Scientist: How does a small protein hold on to a surface where short hydrophobic side chains lie among histidines and charged groups? That is the problem at this largely helical site on 2-dehydro-3-deoxyphosphogluconate aldolase / (4S)-4-hydroxy-2-oxoglutarate aldolase from Flavobacteriaceae.

The target sequence is: MDKHTAVALLKKHPLVPLFYNDDRECCKLWIKSCYDGGVRVVEFTNRGEDALDIFAELHQWSRETCPGLVLGIGTVKDLDTAAAFKAAGAGFIVAPVLDIEVGVYCNAENLLWIPGCATLTEMYHGYRHGAGVVKAFPVHTLGGPDFIKSVLAPCPELRIMVSGGVEATRESYDDYIKAGAFCVGTGSSLFSVTGNKSASPEQIRKRCETILSDIS

The starting minibinder, of 65 residues, is: MSLEPDLANLSPSAREALERILRQNGVDPSSIDLSTASGRARVREVVLRHGARSRAAIDRLFGRR

Backbone model:
């Protein structure tokens, strides 16, 4: 998927669930539940030794089961990792850090590169090196929506994905969108319930539907 | 601390990706000598121009200049 198409999809579908799970059937259930709730962009993450193999299976499975869904990969820290996941079908690359060599690779492949940034200087540096979207991470500890408003005041050209401590509620989503976030990443808050238990498919679907209800 | 790529110490994969960017911008990689400051400056210029061109195309998609 080229970077222009990926950026357009993120604008159209700005809720981006993100997760890692080593249980392939659980991954499929979570993606399908998000998809049934209106989600069209999901970020799997490179957080386990089986992540690449799981990603490849999820990508193949999702093409038939979730038509129009784009699966990207997060927690990508180096070029060779980006290349491996691109070959496995990753629609976009998300990194927790700003590494220009990852950006050079993604730009050469016309692949959307979303570097993790904690400061305006990092965001602007990524932007100048062709990042179509930059990630404000971990946004909760950086000041939440107020941080997003503050960096966009001098640099309104930035397209910012928010991630890190973002609650999977309509109120939190709306606060970030109103602050100017381009898209919103949410993880454990979407997939968990009290007591460290996984949310049911129906709970996940309803959370996504509530967040995306007709005011997006 | 510089966030710029270390052009003197590229991995083989990073070098291949860089050469692809050079060709995509009409620059023959064999015309660049990365052992020289001028060769490295030229590559940095092309990398930044490539990023800016890609960003401008995205902006046009959203009705921005």
């Amino acid at each position: 998927m080229d970077k222009h198409t990926a950026v357009a999809l993120l604008k159209k579908h700005p809720l981006v669930p993100l997760f890692y799970n080593d249980d392939r059937e659980c991954c499929k259930l979570w993606i399908k539940s998000c998809y049934d709730g209106g989600v069209r962009v999901v970020e799997f993450t490179n957080r386990g030794e089986d992540a690449l193999d799981i990603f490849a299976e999820l990508h193949q499975w999702s093409r038939e089961t979730c038509p129009g869904l784009v699966l990207g990969i997060g927690t990508v820290k180096d070029l060779d990792t980006a290349a491996a996941f691109k070959a496995a079908g990753a629609g976009f690359i998300v990194a927790p850090v700003l590494d220009i060599e990852v950006g050079v690779y993604c730009n050469a492949e016309n692949l959307l590169w979303i570097p993790g940034c904690a400061t305006l200087t990092e965001m602007y540096h990524g932007y100048r090196h062709g990042a179509g979207v930059v990630k404000a991470f971990p946004v909760h500890t950086l000041g939440g929506p107020d941080f997003i408003k503050s960096v966009l005041a001098p640099c309104p050209e930035l397209r910012i994905m928010v991630s890190g401590g973002v609650e999977a509620t309509r109120e939190s989503y709306d606060d970030y969108i109103k602050a100017g976030a381009f898209c919103v990443g949410t993880g454990s808050s979407l997939f968990s319930v009290t007591g460290n238990k996984s949310a049911s498919p129906e709970q996940i679907r309803k959370r996504c539907e509530t967040i995306l209800s007709d005011i997006s | 601390m510089s966030l710029e790529p270390d052009l003197a110490n590229l991995s083989p994969s990073a070098r291949e990706a860089l050469e692809r960017i050079l060709r995509q911008n009409g620059v023959d990689p064999s015309s660049i000598d990365l052992s020289t400051a001028s060769g490295r400056a030229r590559v940095r210029e092309v990398v930044l121009r490539h990023g800016a061109r890609s960003r401008a195309a995205i902006d046009r998609l959203f009705g921005r200049r």

Colleague: All structures and outcomes here are computed predictions, with no binding measurements behind them. Each mutant is made from the running best and compared with it.

Scientist: What happens with valine in place of Ile21, in the binder's first helix?

Colleague: Ile21 rests against the target's Val104 and Ala108. Predicted binding is improved, and this mutant becomes the running best. Valine keeps only the Ala108 contact, so the contacts do not explain the gain.

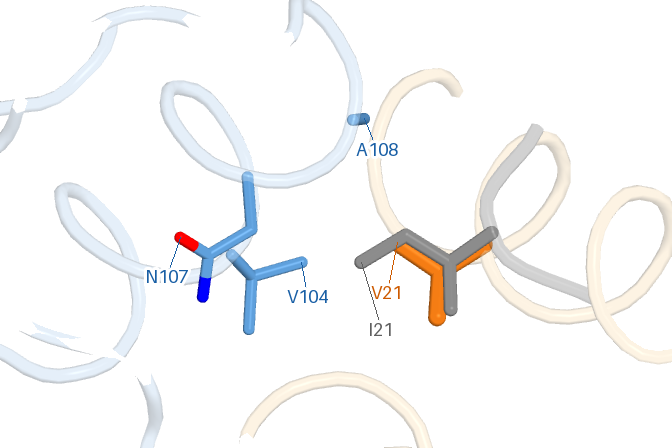
Valine (orange) in place of Ile21 (gray), with target Val104, Asn107 and Ala108 (blue). Here and below, any dashes link polar atoms that lie close in one sampled model; some don't hold up in repeat predictions, and the text doesn't count them.

Scientist: And tyrosine in place of Ser54, in the second helix?

Colleague: Ser54 hydrogen-bonds to the target's Lys3. Computed binding goes down, so serine stays. The mutant has no reliable placement, but a large ring may not fit where the small hydroxyl sits.

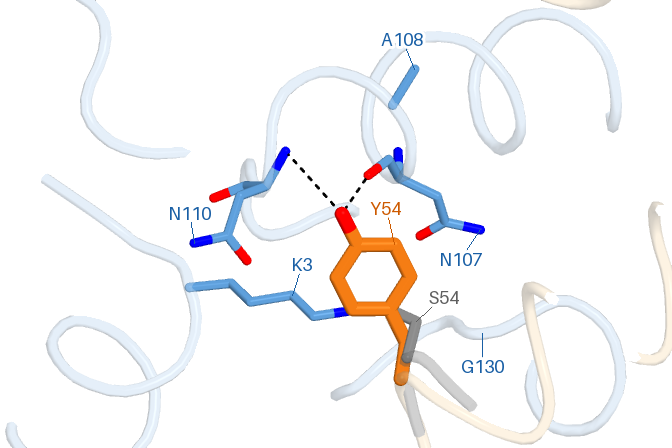
Tyrosine in place of Ser54, with target Lys3, Asn107 and Gly130.

Scientist: What about asparagine in place of Arg20?

Colleague: That first-helix arginine forms a salt bridge with the target's Glu109. The substitution is predicted to be very damaging and is dropped. No clear binding arrangement emerges, probably because asparagine lacks the charge and reach for that bridge.

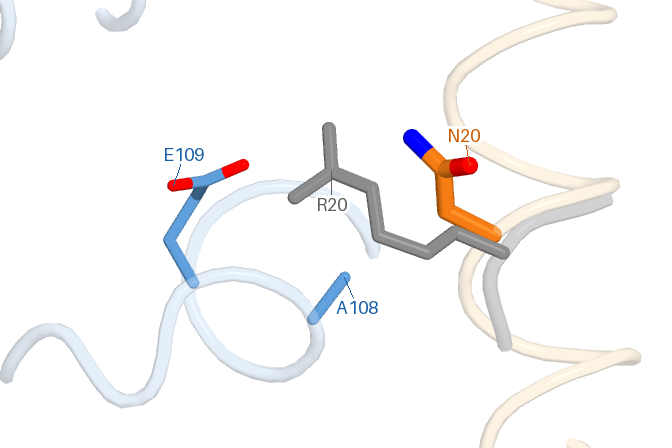
Asparagine in place of Arg20, overlaid on the earlier pose, with target Ala108 and Glu109.

Scientist: Phenylalanine in place of Ala57?

Colleague: Ala57, in the second helix, lies against the target's His4 and hydrogen-bonds to it through its own backbone. Predicted binding is greatly reduced, and alanine remains. The binder's position becomes uncertain, which suggests too little room for a ring beside His4.

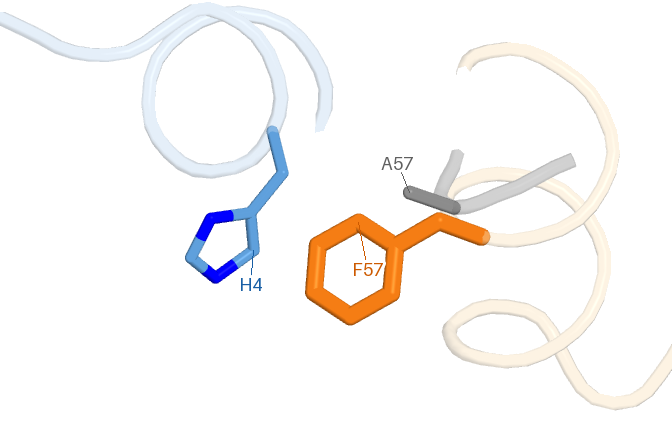
Phenylalanine in place of Ala57, with target His4.

Scientist: How about phenylalanine in place of Leu3, serine in place of His50 and tryptophan in place of Arg55 together?

Colleague: Leu3, in the opening loop, touches target His125. In the second helix, His50 meets target Asn107, while Arg55 lies against target Tyr127 and hydrogen-bonds to its backbone. By the model, this mutant is far less likely to bind, and it is set aside. It has no dependable pose, and no single substitution can be blamed.

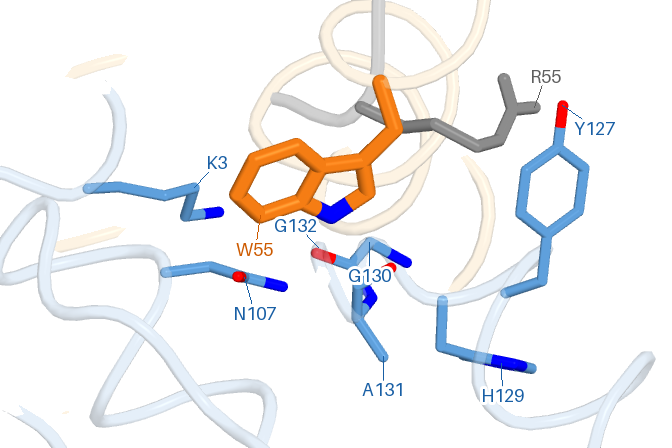
Tryptophan in place of Arg55, overlaid on the earlier pose, with target Tyr127, His129 and Ala131.

Scientist: And phenylalanine in place of Pro5, lysine in place of Ala14 and tryptophan in place of Arg64?

Colleague: Pro5, in the opening loop, touches target Ile100 and Glu101, and first-helix Ala14 also meets Glu101. Arg64, in the tail, contacts target Glu157 and bonds to its backbone, near the like charge of target Arg159. Computed binding goes down sharply, so none is kept. The placement is unresolved, though crowding around Glu101 is one possible cause.

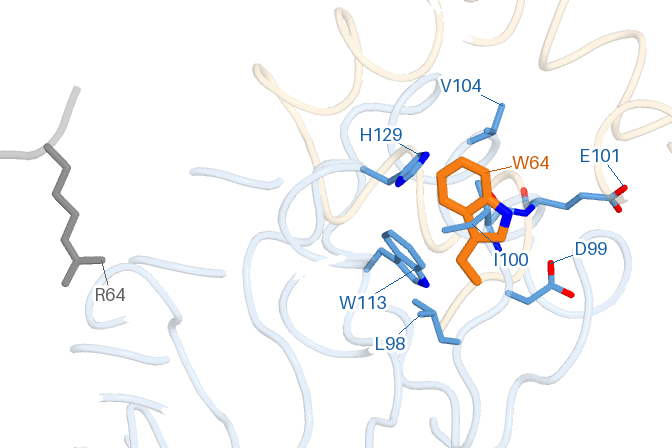
Tryptophan in place of Arg64, in the mutant overlaid on the earlier pose, with target Ile100, Glu101 and Val104 also drawn.

Scientist: What does arginine in place of Ser13 do?

Colleague: Ser13, in the first helix, hydrogen-bonds to target Asp80. Predicted binding is essentially unchanged, so serine stays. Arginine forms a salt bridge with Asp80 and touches target Leu79 and Ala83, while binder Leu3 gains target Leu98. The cost of ordering a long side chain may offset these additions.

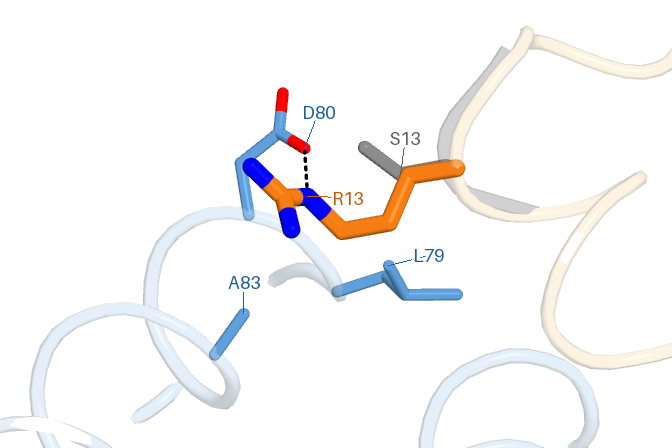
Arginine in place of Ser13, with target Leu79, Asp80 and Ala83.

Scientist: Valine in place of Phe62?

Colleague: This second-helix ring contacts the target's Val7, Lys11, Arg159 and Phe182. Valine is predicted to be tolerated, without displacing the running best. It touches target Val7 and Ala8, and its backbone bonds to Lys11. Binder Ile58 also gains target His4, and binder Arg65 bonds to the backbone of target Gly180, perhaps compensating for the ring.

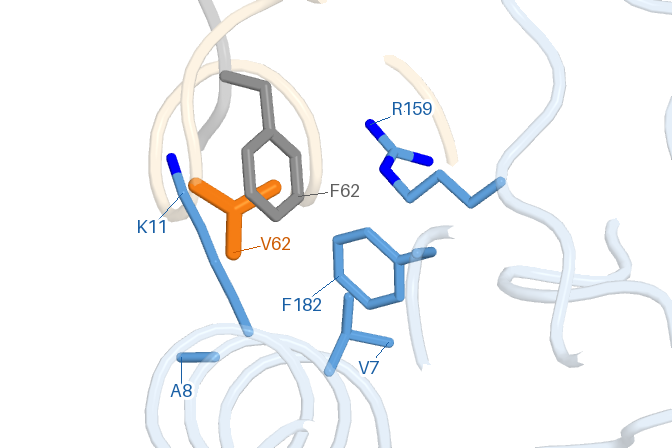
Valine in place of Phe62, with target Val7, Ala8, Lys11, Arg159 and Phe182.

Scientist: And alanine in place of Leu48?

Colleague: Leu48, in the second helix, leans on target His129. The mutant is inferior by the score, so leucine remains. Its pose is uncertain, but a methyl group is probably too short to cover the histidine.

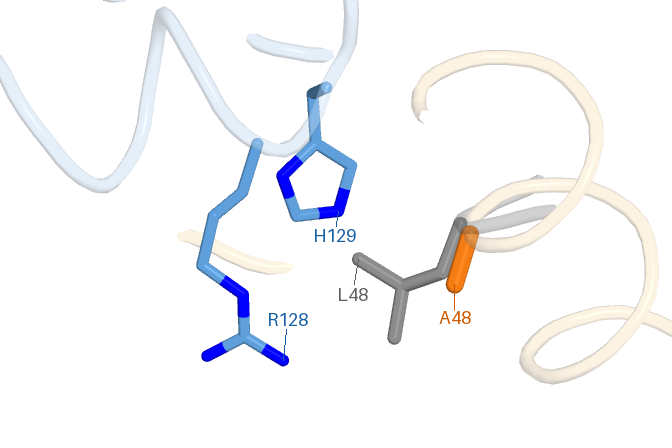
Alanine in place of Leu48, with target Arg128 and His129.

Scientist: What about valine in place of Leu61?

Colleague: Leu61, further along that helix, touches target His4. Computed binding holds about level, and the running best stands. Valine still reaches His4, which may be all this position needs.

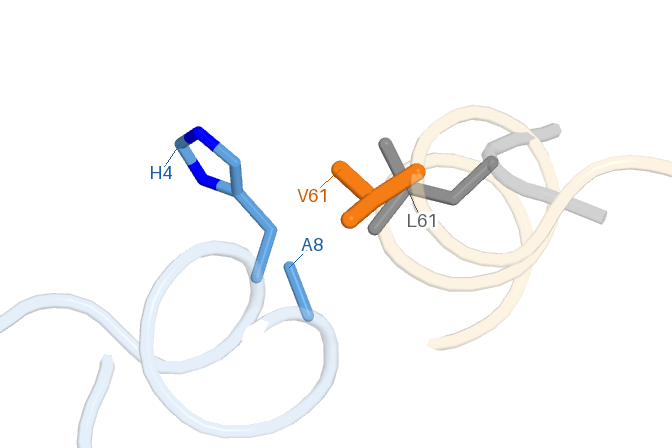
Valine in place of Leu61, with target His4 and Ala8.

Scientist: Proline in place of Arg20, phenylalanine in place of Leu48 and serine in place of Asp59?

Colleague: Arg20 pairs with target Glu109, Leu48 meets target His129, and second-helix Asp59 forms a salt bridge with target Arg159. Predicted binding is greatly reduced, and the set is dropped. No trustworthy pose results. Lost salt bridges and a proline within a helix are plausible causes, but cannot be separated.

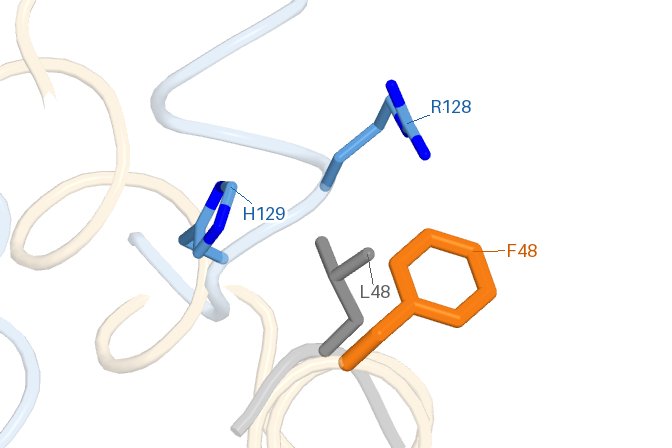
Phenylalanine in place of Leu48, overlaid on the earlier pose, with target Arg128 and His129.

Scientist: And methionine in place of Leu3, proline in place of Arg55 and tyrosine in place of Phe62?

Colleague: Leu3 touches target His125, Arg55 holds target Tyr127, and Phe62 covers the patch around target Val7. The combination is predicted to be severely damaging and is not kept. The binder cannot be placed reliably. Proline may distort the second helix, though its effect is not isolated.

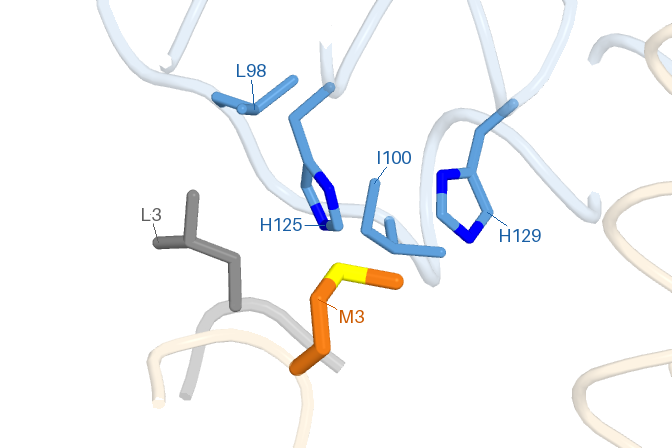
Methionine in place of Leu3, overlaid on the earlier pose, with target Leu98, Ile100, His125 and His129.

Scientist: What about tyrosine in place of Leu18?

Colleague: Leu18, in the first helix, only grazes target Val104. Computed binding goes up sharply, making this the running best. Tyrosine packs against Val104, binder Arg20 and Gln24 gain contact with target Ala108, and binder Arg55 bonds to the backbone of target Arg128. The ring may fill a gap and help both helices settle.

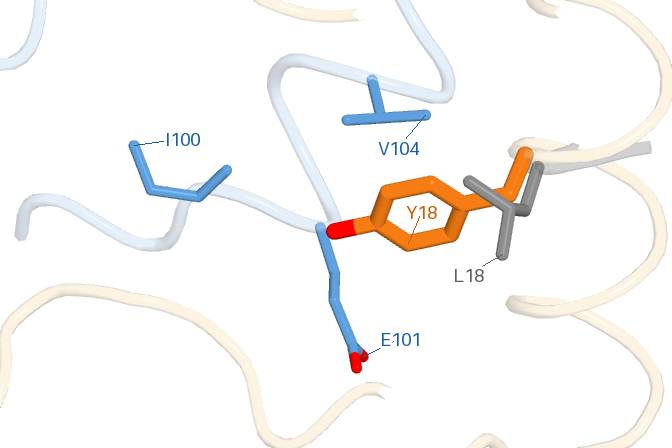
Tyrosine in place of Leu18, with target Ile100, Glu101 and Val104.

Scientist: And tyrosine in place of Ser13?

Colleague: Ser13 still hydrogen-bonds to target Asp80. This mutant is far inferior by the score, so serine stays. The binder adopts a different pose, in which this tyrosine has no consistent target contact. Since arginine is tolerated here, the likely trouble is a rigid ring unable to engage Asp80, rather than size alone.

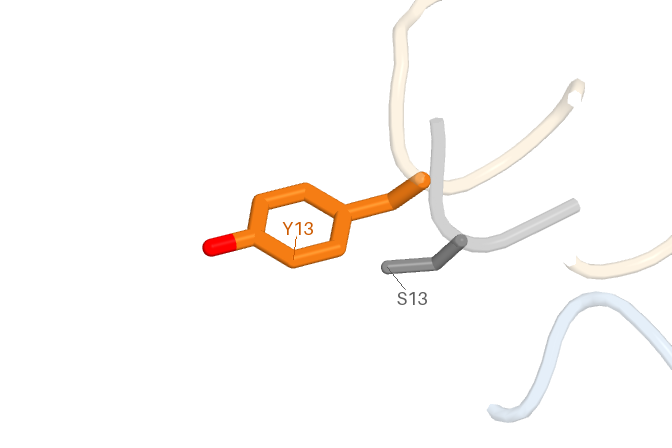
Tyrosine in place of Ser13, with the old binder overlaid on the new pose and no target residue near enough to draw.

Scientist: Aspartate in place of Glu4?

Colleague: Glu4, in the opening loop, just brushes target His125 and His129. Predicted binding is about unchanged, and glutamate remains. Aspartate hydrogen-bonds to His125, a bond that may be worth little in competition with water.

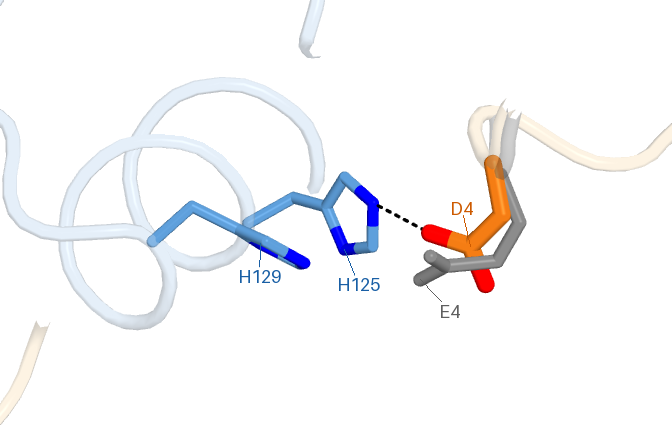
Aspartate in place of Glu4, with target His125 and His129.

Scientist: How about alanine in place of Pro5, tyrosine in place of Arg20 and serine in place of Asp59?

Colleague: Pro5 touches target Ile100 and Glu101. Arg20 pairs with target Glu109 and bonds to the backbone of target Ala108, while Asp59 pairs with target Arg159. The model makes this mutant much less likely to bind, so it is discarded. Its pose is undetermined. Lost salt bridges are again suspects, though any of the substitutions could contribute.

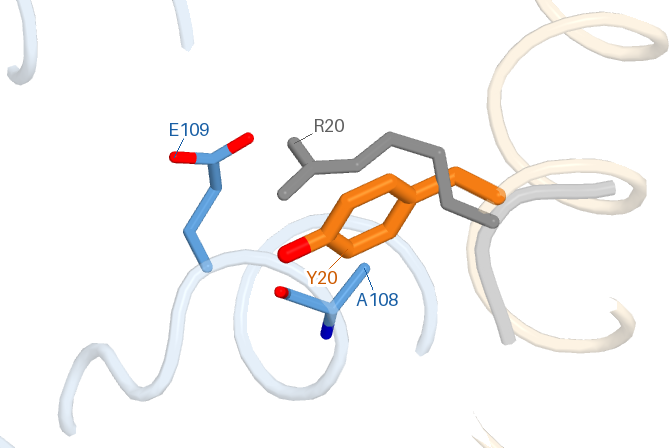
Tyrosine in place of Arg20, overlaid on the earlier pose, with target Ala108 and Glu109.

Scientist: Leucine in place of Ile58?

Colleague: Ile58, in the second helix, sits against target Lys3, Val7 and Arg159. The substitution is predicted to be tolerated, with no gain, so isoleucine stays. Leucine adds target His4 and Gly132, and binder Asp59 bonds to target Tyr127. Either isomer seems to fill the space adequately.

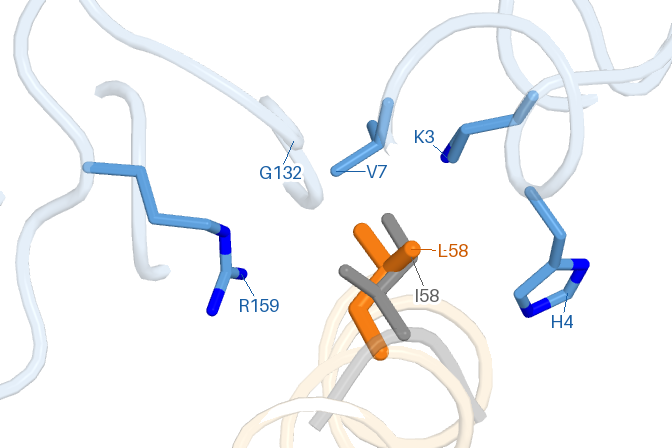
Leucine in place of Ile58, with target Lys3, His4, Val7, Gly132 and Arg159.

Scientist: And glutamine in place of Arg55, serine in place of Ala57 and valine in place of Phe62?

Colleague: Arg55 contacts target Tyr127 and Arg128 and bonds to their backbones. Ala57 touches target His4, and Phe62 meets target Val7, Lys11 and Phe182. The combination is predicted to be advantageous and becomes the running best.

Gln55 hydrogen-bonds to target Arg159 and the backbones of target Tyr127 and Ala131, and Ser57 bonds to His4. Val62 touches target Val7 and Ala8, with a backbone bond to Lys11. Binder His50 loses its bond to the backbone of target Asn107. Removing a positive charge near Arg159 may help, but no substitution can take sole credit, and valine alone is neutral in the earlier background.

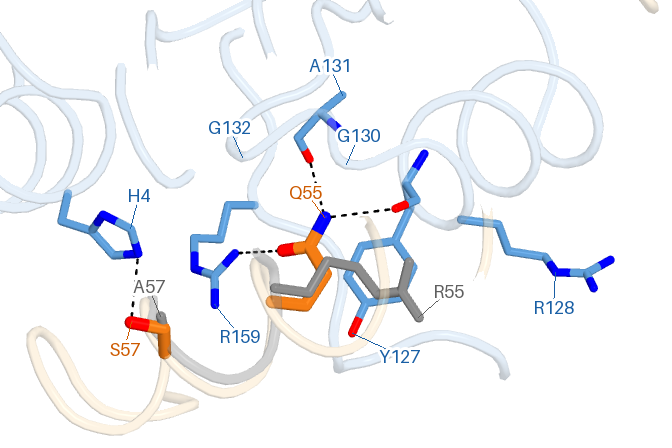
Glutamine in place of Arg55 and serine in place of Ala57, with target His4, Tyr127, Ala131 and Arg159.

Scientist: Which design is best overall?

Colleague: That one, carrying Tyr18, Val21, Gln55, Ser57 and Val62. It is far superior to the start by the score, and its interface is confidently predicted.

Its sequence is: MSLEPDLANLSPSAREAYERVLRQNGVDPSSIDLSTASGRARVREVVLRHGARSQASIDRLVGRR

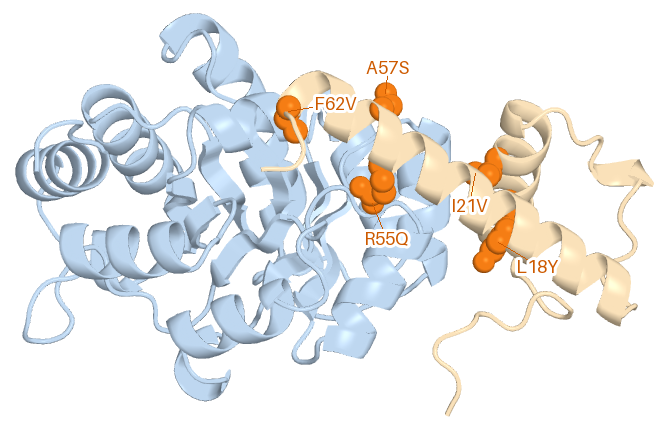
The final complex, with the target pale blue, the binder pale orange and side chains that differ from the start as orange spheres.

Scientist: So what does this target want from a binder?

Colleague: On the binder's first helix, the predictions favor tyrosine at 18 against target Val104, valine at 21 against target Ala108, and arginine at 20 reaching target Glu109. Position 13 suits a partner for target Asp80, either serine or arginine.

On the second helix, they favor leucine at 48 over target His129 and small residues at 54 and 57 beside target Lys3 and His4. Aliphatic side chains serve at 58, 61 and 62, with some freedom of shape. Gln55 and Asp59 suit target Arg159, though that evidence comes only from combined substitutions.

The predictions argue against rings at 13, 54 or 57, against shortening Arg20 or Leu48, and, less certainly, against proline within either helix.